Student: The target is an AlpA family transcriptional regulator from Pelomonas saccharophila: MARLLRIESVLAQTGQARTTHYECVAAGTMTSPIKIGPRASAWPDDEVDAIVKARIGGATDDDLRRLVTRLHAERKALAAQREASHAA

The starting nanobody, numbered sequentially along its chain, is: QVQLVESGGGLVQAGDSLRLSCAASGRTFSDYSMGWFRQALGKEREFVAVIMWIDDFTYYTDSVKGRFTISRDNAKNTVYLQMNSLKPEDTAVYYCARGDEFGVIRPDGLQPDVYWGQGTQVTVSS

Here is the predicted structure of the unmutated complex.
């Protein structure tokens, strides 16, 4: 079960400065935030955990970009399941 | 769905400034990150700058840091690239880009569903 983490919790888990975190998002080595309100964003905890574990395992930037691409694809699969259920 | 129209390109001399504009059609402009990429003749398209929807965080490729500034005007659905101290190596077609439903534009271009403008030529002579 995924939980949504606000930026402060994400930074506590990654050990990164706020600026570095956003640079990773822009570079594709961290997943994009999910908008949870007009001025509020969050990250799924399982995605943050996967990225932290990959870094612990020595992942290169290319490895992280591939992981982020896969994690974003999983988000699309969740959205497609919701649309199929709604249309039914 | 979304149309992106760049303007402001032209021929200038080294050291000059230009401001590029990108007008975006469609609703929810403020929900997306916007960016600029460029492609020089015979080269691959490369990342220049992005302004994220969250906190309007900006990020630049190293070669333009301190010279280029990305900004956005949500009321006009427009993103800008102010280019100062232009160099001949900045010569390229500049493309406006909008991120996908995740709101992110990746520099490596591996992200699908990025929307592109048609481009505007910037030529910097010696």
């Amino acid at each position: 079960m995924a939980r949504l983490l606000r930026i402060e919790s994400v930074l506590a888990q990654t050990g990164q400065a706020r600026t570095t975190h956003y640079e990773c998002v822009a570079a594709g080595t961290m997943t994009s935030p999910i908008k949870i309100g007009p001025r509020a964003s969050a990250w799924p905890d399982d995605e943050v955990d996967a990225i932290v574990k990959a870094r612990i395992g020595g992942a290169t930037d290319d490895d992280l970009r591939r992981l982020v691409t896969r994690l974003h694809a999983e988000r699309k699969a969740l959205a497609a399941q919701r649309e199929a259920s709604h249309a039914a | 769905q979304v149309q992106l129209v760049e303007s402001g390109g032209g021929l200038v001399q080294a050291g000059d400034s230009l401001r590029l504009s990108c007008a975006a059609s469609g609703r929810t402009f403020s929900d997306y990150s916007m960016g600029w990429f460029r492609q020089a003749l015979g080269k691959e398209r490369e990342f220049v700058a992005v302004i994220m929807w969250i906190d309007d965080f900006t990020y630049y490729t190293d070669s333009v840091k301190g010279r280029f500034t990305i900004s956005r005007d949500n009321a006009k659905n427009t993103v800008y690239l102010q280019m100062n101290s232009l160099k001949p190596e900045d010569t390229a077609v500049y493309y406006c880009a909008r991120g996908d439903e995740f709101g992110v534009i990746r520099p490596d271009g591996l992200q699908p569903d990025v929307y592109w403008g048609q481009g505007t030529q910037v030529t910097v002579s010696s």

Tutor: Every structure and effect we discuss comes from computational prediction, not measurement.

Student: Does the first step, M52Q/F57I/D108V, make the nanobody bind more tightly or more loosely?

Tutor: More loosely, by prediction, so the starting design remains our template. Its Met52 and Phe57 lie against target Tyr22, and its Asp108 forms a salt bridge with target Arg65. The variant has no reliable pose, so lost packing and charge pairing are only plausible causes.

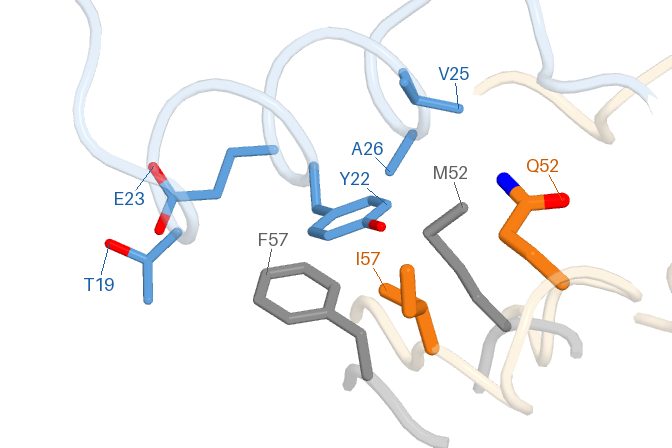
F57I and M52Q near target Thr19, Tyr22 and Val25, with old side chains gray, new ones orange and target residues blue. In every panel, a dashed line is a polar contact in that particular model; the description keeps to bonds found in a majority of the models.

Student: If the binder carries F102D/D108S, does binding get stronger?

Tutor: No, it is predicted to weaken. Phe102, in the binder's CDR3 loop, rests against target His72, Arg75 and Lys76, with a backbone hydrogen bond to target Ser32. Aspartate might seem suited to those basic neighbors, but it lacks the ring's broad surface. Serine also removes the charge facing target Arg65, and the variant's placement is uncertain.

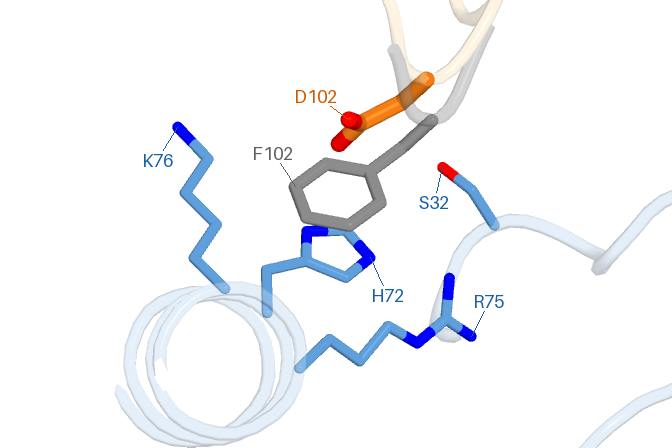
F102D beside target Ser32, His72, Arg75 and Lys76.

Student: Does F102H/R106Y/D108E weaken or strengthen binding?

Tutor: It weakens modelled binding. The template's Arg106 contacts target Gly28 and Arg65 and hydrogen-bonds to target Thr69. That arginine goes, while the ring at 102 becomes more polar and the acid at 108 longer. Without a dependable pose, no single replacement can take the blame.

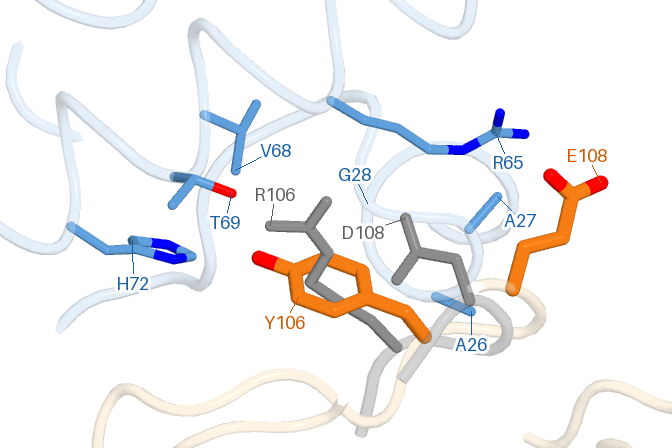
R106Y and D108E near target Gly28, Arg65 and Thr69.

Student: Could I54D/F102D weaken the interaction?

Tutor: Yes, the prediction is that it does. Ile54, in the binder's CDR2, sits against target Tyr22 and Ser41. Both replacements put charge where hydrophobic side chains were packed, which may be costly, though the new contacts cannot be established.

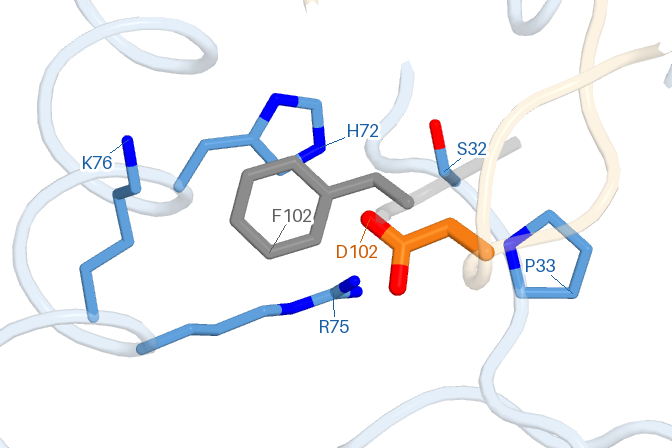
F102D among target Ser32, Pro33, His72, Arg75 and Lys76.

Student: Does I54V/Y59H/R106L reduce affinity?

Tutor: No, predicted affinity seems steady, and the template stays. The binder's Val54 keeps target Tyr22 and reaches Pro33, its His59 adds target Ala26 to Glu23, and its Val104 gains target His72. Leu106 only grazes the target and loses the hydrogen bond to Thr69 there. Gains may offset losses, or the arginine may contribute little.

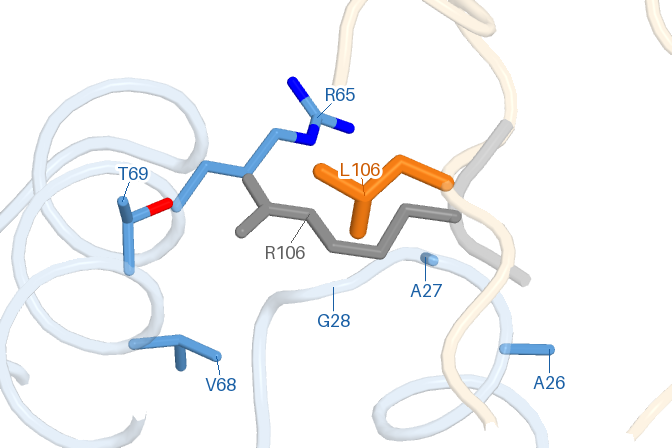
R106L near target Ala26, Ala27, Gly28 and Thr69.

Student: Is binding tighter or looser with W53F/I54F/R106Y?

Tutor: Far tighter, as modelled, and this becomes the template. Binder Phe53 keeps target Pro33 and Lys35 while trading Ser41 for Ser32. Binder Phe54 spreads across target Tyr22, Val25 and Pro33, and binder Tyr106 covers target Ala26, Ala27 and Gly28. Meanwhile, binder Met52 shifts to target Ala26, and binder Asp55 settles against target Tyr22.

The ring at 54 plausibly fills a hydrophobic patch better, and small target residues let a flat tyrosine lie close. The credit belongs to the combination, since R106Y also appears in the unfavorable third step.

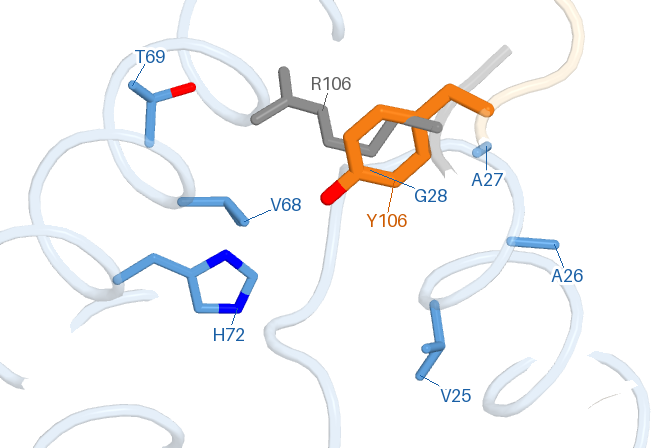
R106Y beside target Ala26, Ala27 and Gly28.

Student: Would F54Y/D55S/F57Y make binding stronger?

Tutor: No, it is expected to weaken greatly. The template's Phe54, Asp55 and Phe57 all meet target Tyr22, with Asp55 hydrogen-bonding to it. Added hydroxyls may fit poorly there, and serine may not preserve that bond, but there is no trustworthy pose to check.

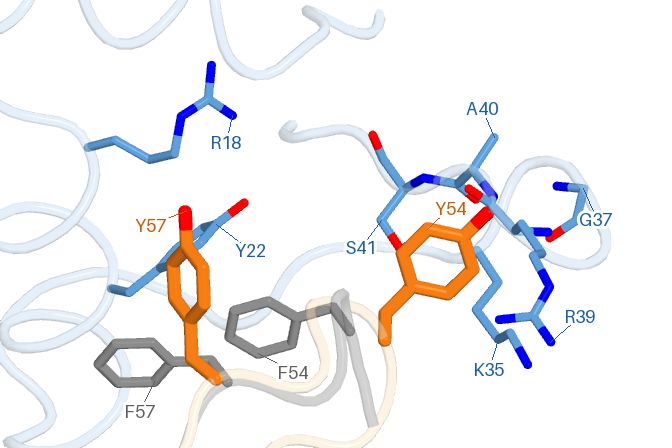
F54Y and F57Y, laid onto the template's pose, near target Arg18, Tyr22, Lys35 and Ser41.

Student: Does F57L/Y59F/Y106W strengthen or weaken binding?

Tutor: It sharply weakens predicted binding. Binder Leu57 loses target Glu23, and binder Trp106 keeps target Gly28 but loses Ala26 and Ala27. Binder Asp55 also stops packing against target Tyr22. The new Phe59 gains target Tyr22 and Ala26, apparently without compensating. A bigger ring, as at 106, need not cover more of the target.

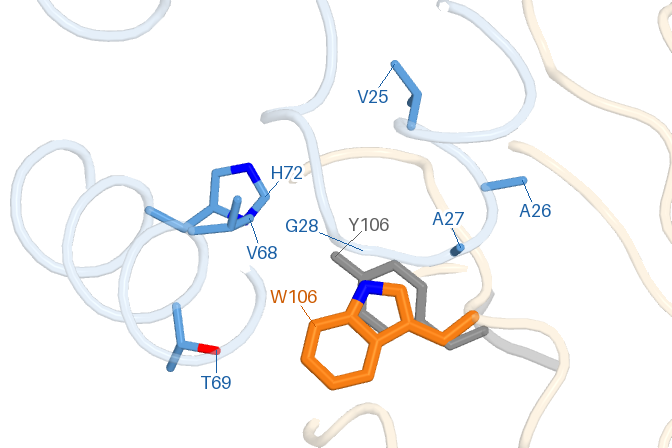
Y106W near target Ala26, Ala27 and Gly28.

Student: Could D31V/F102N weaken the interaction?

Tutor: Yes, severely, according to the prediction. Valine cannot make the salt bridge from Asp31, in the binder's CDR1, to target Lys35. Asparagine removes the ring lying along the target helix that carries His72. Either loss could matter, and the variant cannot be placed reliably.

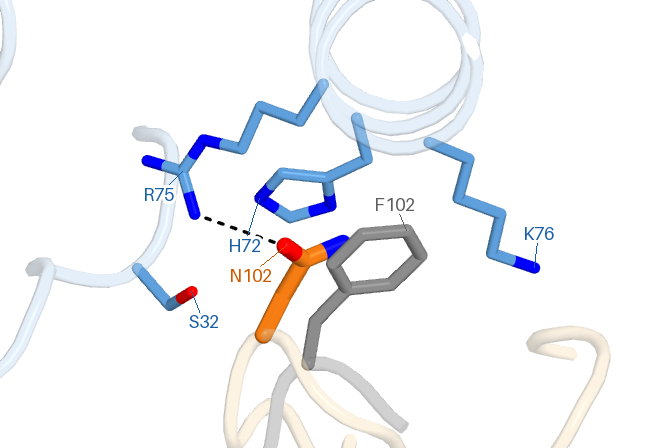
F102N beside target Ser32, His72, Arg75 and Lys76.

Student: Does D31G/M52L/F53I reduce affinity?

Tutor: Yes, computed affinity falls steeply. In the template, Asp31 pairs with target Lys35, Met52 touches target Ala26, and Phe53 lies over target Ser32, Pro33 and Lys35. The acid is gone, and branched side chains may fit poorly despite being hydrophobic. With the pose unresolved, that remains an inference.

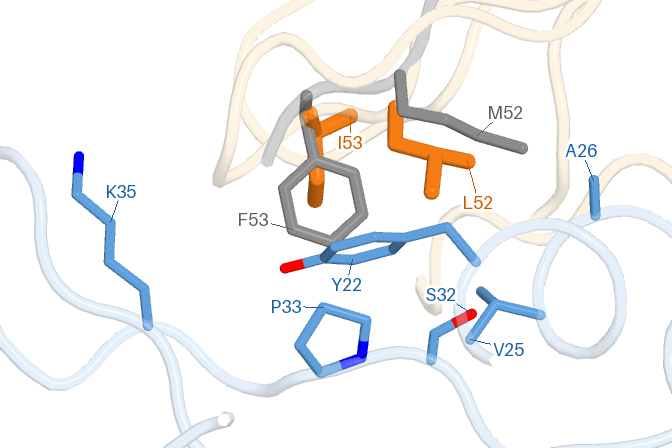
M52L and F53I near target Ala26, Ser32, Pro33 and Lys35.

Student: Does S30D/Y59L bind more tightly or more loosely than the template?

Tutor: More tightly, by prediction, and both replacements carry forward. Binder Ser30 only brushes target Lys35, whereas Asp30 forms a salt bridge with it. Binder Leu59 gives up the tyrosine's contact with target Glu23 and just skims Ala26. The new charge pair is the likelier explanation, although this step does not isolate it.

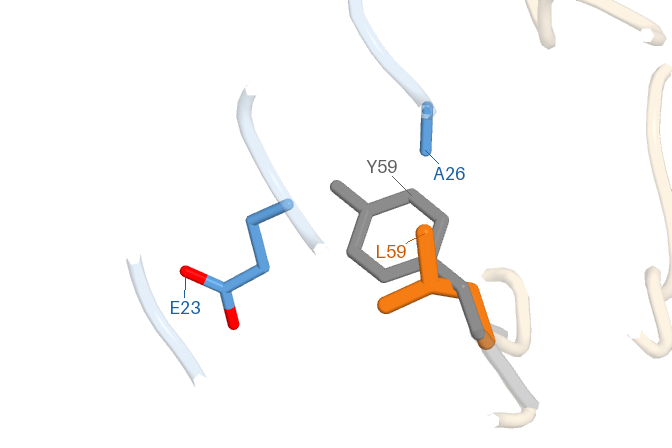
Y59L beside target Glu23 and Ala26.

Student: If the binder carries F102N/Y106W/D108S, does binding get stronger?

Tutor: No, modelled binding gets much weaker. Binder Asn102 retains the backbone bond to target Ser32 and contact with His72, but loses Arg75 and Lys76. Binder Trp106 keeps only target Gly28, and binder Ser108 loses the salt bridge to target Arg65. CDR3's contact thins at every replaced position.

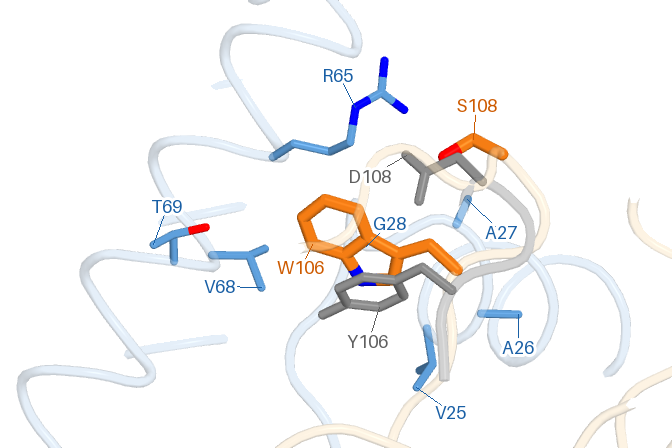
Y106W and D108S near target Ala26, Ala27, Gly28 and Arg65.

Student: Does D55L/V104Q weaken or strengthen binding?

Tutor: It is predicted to weaken it greatly. Leucine cannot reproduce binder Asp55's hydrogen bond to target Tyr22, and glutamine puts a longer, polar chain where binder Val104 meets target Ser32. Both are plausible mismatches, but no convincing pose emerges to distinguish them.

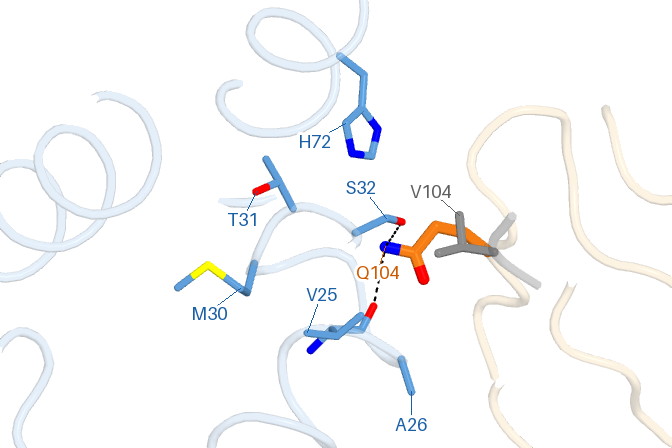
V104Q near target Val25, Ser32 and His72.

Student: Could D31E/P107V/V114I weaken the interaction?

Tutor: Unlikely; it is predicted to strengthen it, and this becomes the template. Binder Pro107 hardly reaches target Ala26, while Val107 rests against it and forms a backbone-to-backbone hydrogen bond. Unlike proline, valine has a backbone NH to donate, which may explain the gain.

Binder Glu31 loses the salt bridge to target Lys35, though binder Asp30 still supplies one. Position 114 has no steady target contact before or after. The gain also comes despite binder Phe57 losing target Glu23 and binder Tyr106 losing target Ala26.

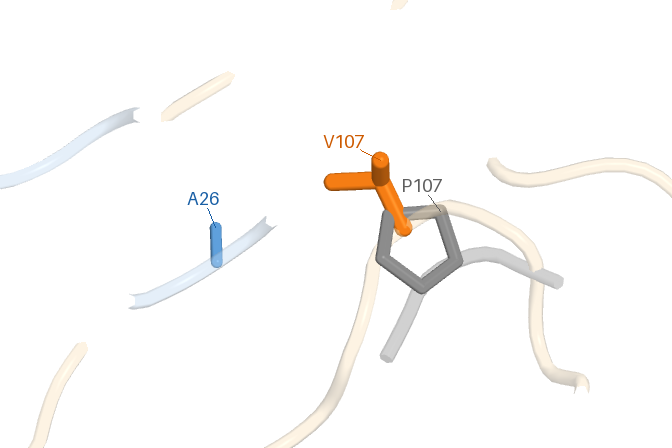
P107V beside target Ala26.

Student: Is D55P/L59Y/F102L a tighter or looser binder?

Tutor: Far looser, as computed. Binder Pro55 still touches target Tyr22, but loses aspartate's hydrogen bond to it and the salt bridge to target Arg18. Binder Leu102 keeps only target His72, so hydrophobicity alone seems insufficient there. Position 59 contacts target Glu23 with either side chain.

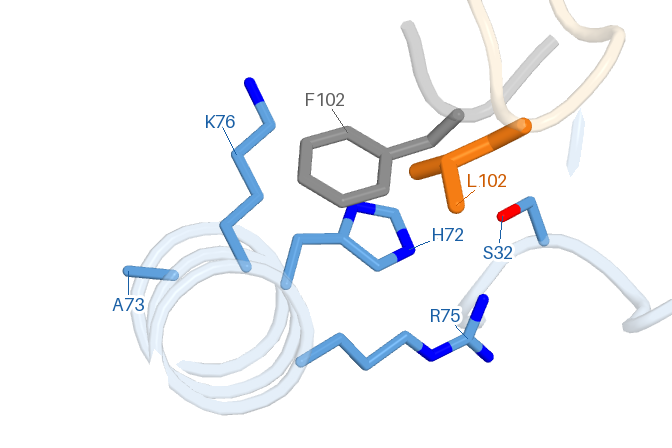
F102L near target Ser32, His72, Arg75 and Lys76.

Student: Would F57V/E101L/F102T make binding stronger?

Tutor: No, it is expected to weaken. Binder Val57 loses target Thr19, and binder Leu101 forfeits glutamate's salt bridge with target Lys76. Binder Thr102 holds target Ser32 and His72 but not Arg75 or Lys76. The bridge from binder Asp55 to target Arg18 also disappears, so the cost is probably shared.

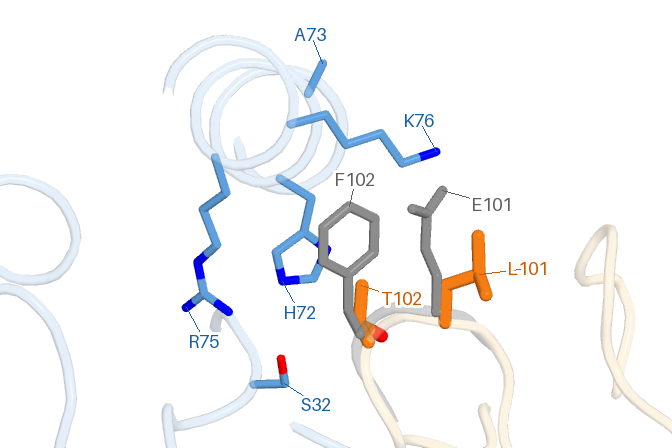
F102T and E101L near target Ser32, His72 and Lys76.

Student: Does F57V/F102S strengthen or weaken binding?

Tutor: It weakens predicted binding by a wide margin. Binder Val57 again keeps only target Tyr22, while binder Ser102 loses the helix contacts and the backbone bond, scarcely reaching target Ser32. Binder Met52 and Phe54 also lose target Ala26 and Val25, respectively. Serine may be a poorer substitute than threonine, although the previous step also differs at 101.

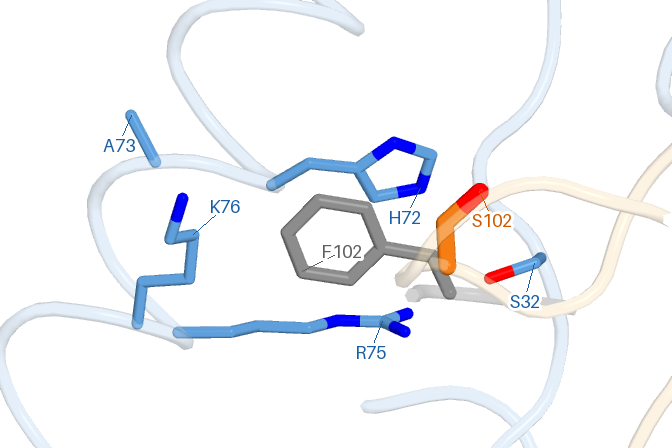
F102S beside target Ser32, His72, Arg75 and Lys76.

Student: Could F53E/F102S/V107Y weaken the interaction?

Tutor: Yes, a large loss is predicted, and the pose shifts. Binder Glu53 forms a salt bridge with target Lys35 and hydrogen bonds with target Arg39 and Ser41. Binder Tyr107 preserves the backbone bond to target Ala26, and binder Asp56 pairs with target Arg39. However, the binder's Ser102 lacks the helix contacts, its Asp30 loses target Lys35, and its Phe54 loses target Val25. New polar contacts apparently cannot repay those losses.

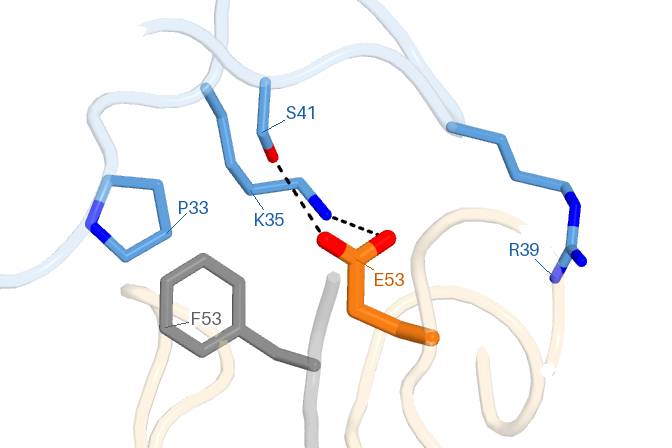
F53E near target Pro33, Lys35, Arg39 and Ser41.

Student: Which design is best overall?

Tutor: The one carrying S30D/D31E/W53F/I54F/Y59L/R106Y/P107V/V114I. It has a confidently modelled interface and is predicted to bind far better than the start: QVQLVESGGGLVQAGDSLRLSCAASGRTFDEYSMGWFRQALGKEREFVAVIMFFDDFTLYTDSVKGRFTISRDNAKNTVYLQMNSLKPEDTAVYYCARGDEFGVIYVDGLQPDIYWGQGTQVTVSS

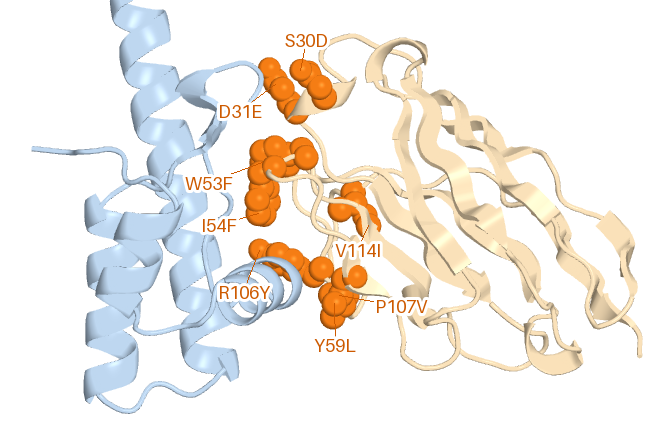
The whole final complex, with the target pale blue, the binder pale orange and side chains that differ from the start as orange spheres.

Student: What does this target want from a binder?

Tutor: The predictions favor well-fitted aromatic rings. In CDR2, that means Phe53 against target Pro33 and Lys35, Phe54 against target Tyr22, Val25, Pro33 and Trp43, and Phe57 against target Thr19 and Tyr22. In CDR3, it means Phe102 along target His72, Arg75 and Lys76, and Tyr106 over target Ala27 and Gly28. Nearby, compact Val104 meets target Ser32, and Val107 offers a backbone bond to target Ala26.

They also favor acids facing the target's basic residues: binder Asp30, Asp55, Glu101 and Asp108 pair with target Lys35, Arg18, Lys76 and Arg65, respectively. Binder position 59 seems more forgiving.

They argue against replacing Phe102 or Phe57, enlarging Tyr106 to tryptophan, removing those paired acids, or trading packed rings for charges. Because every step combines replacements, these preferences for individual positions remain inferences.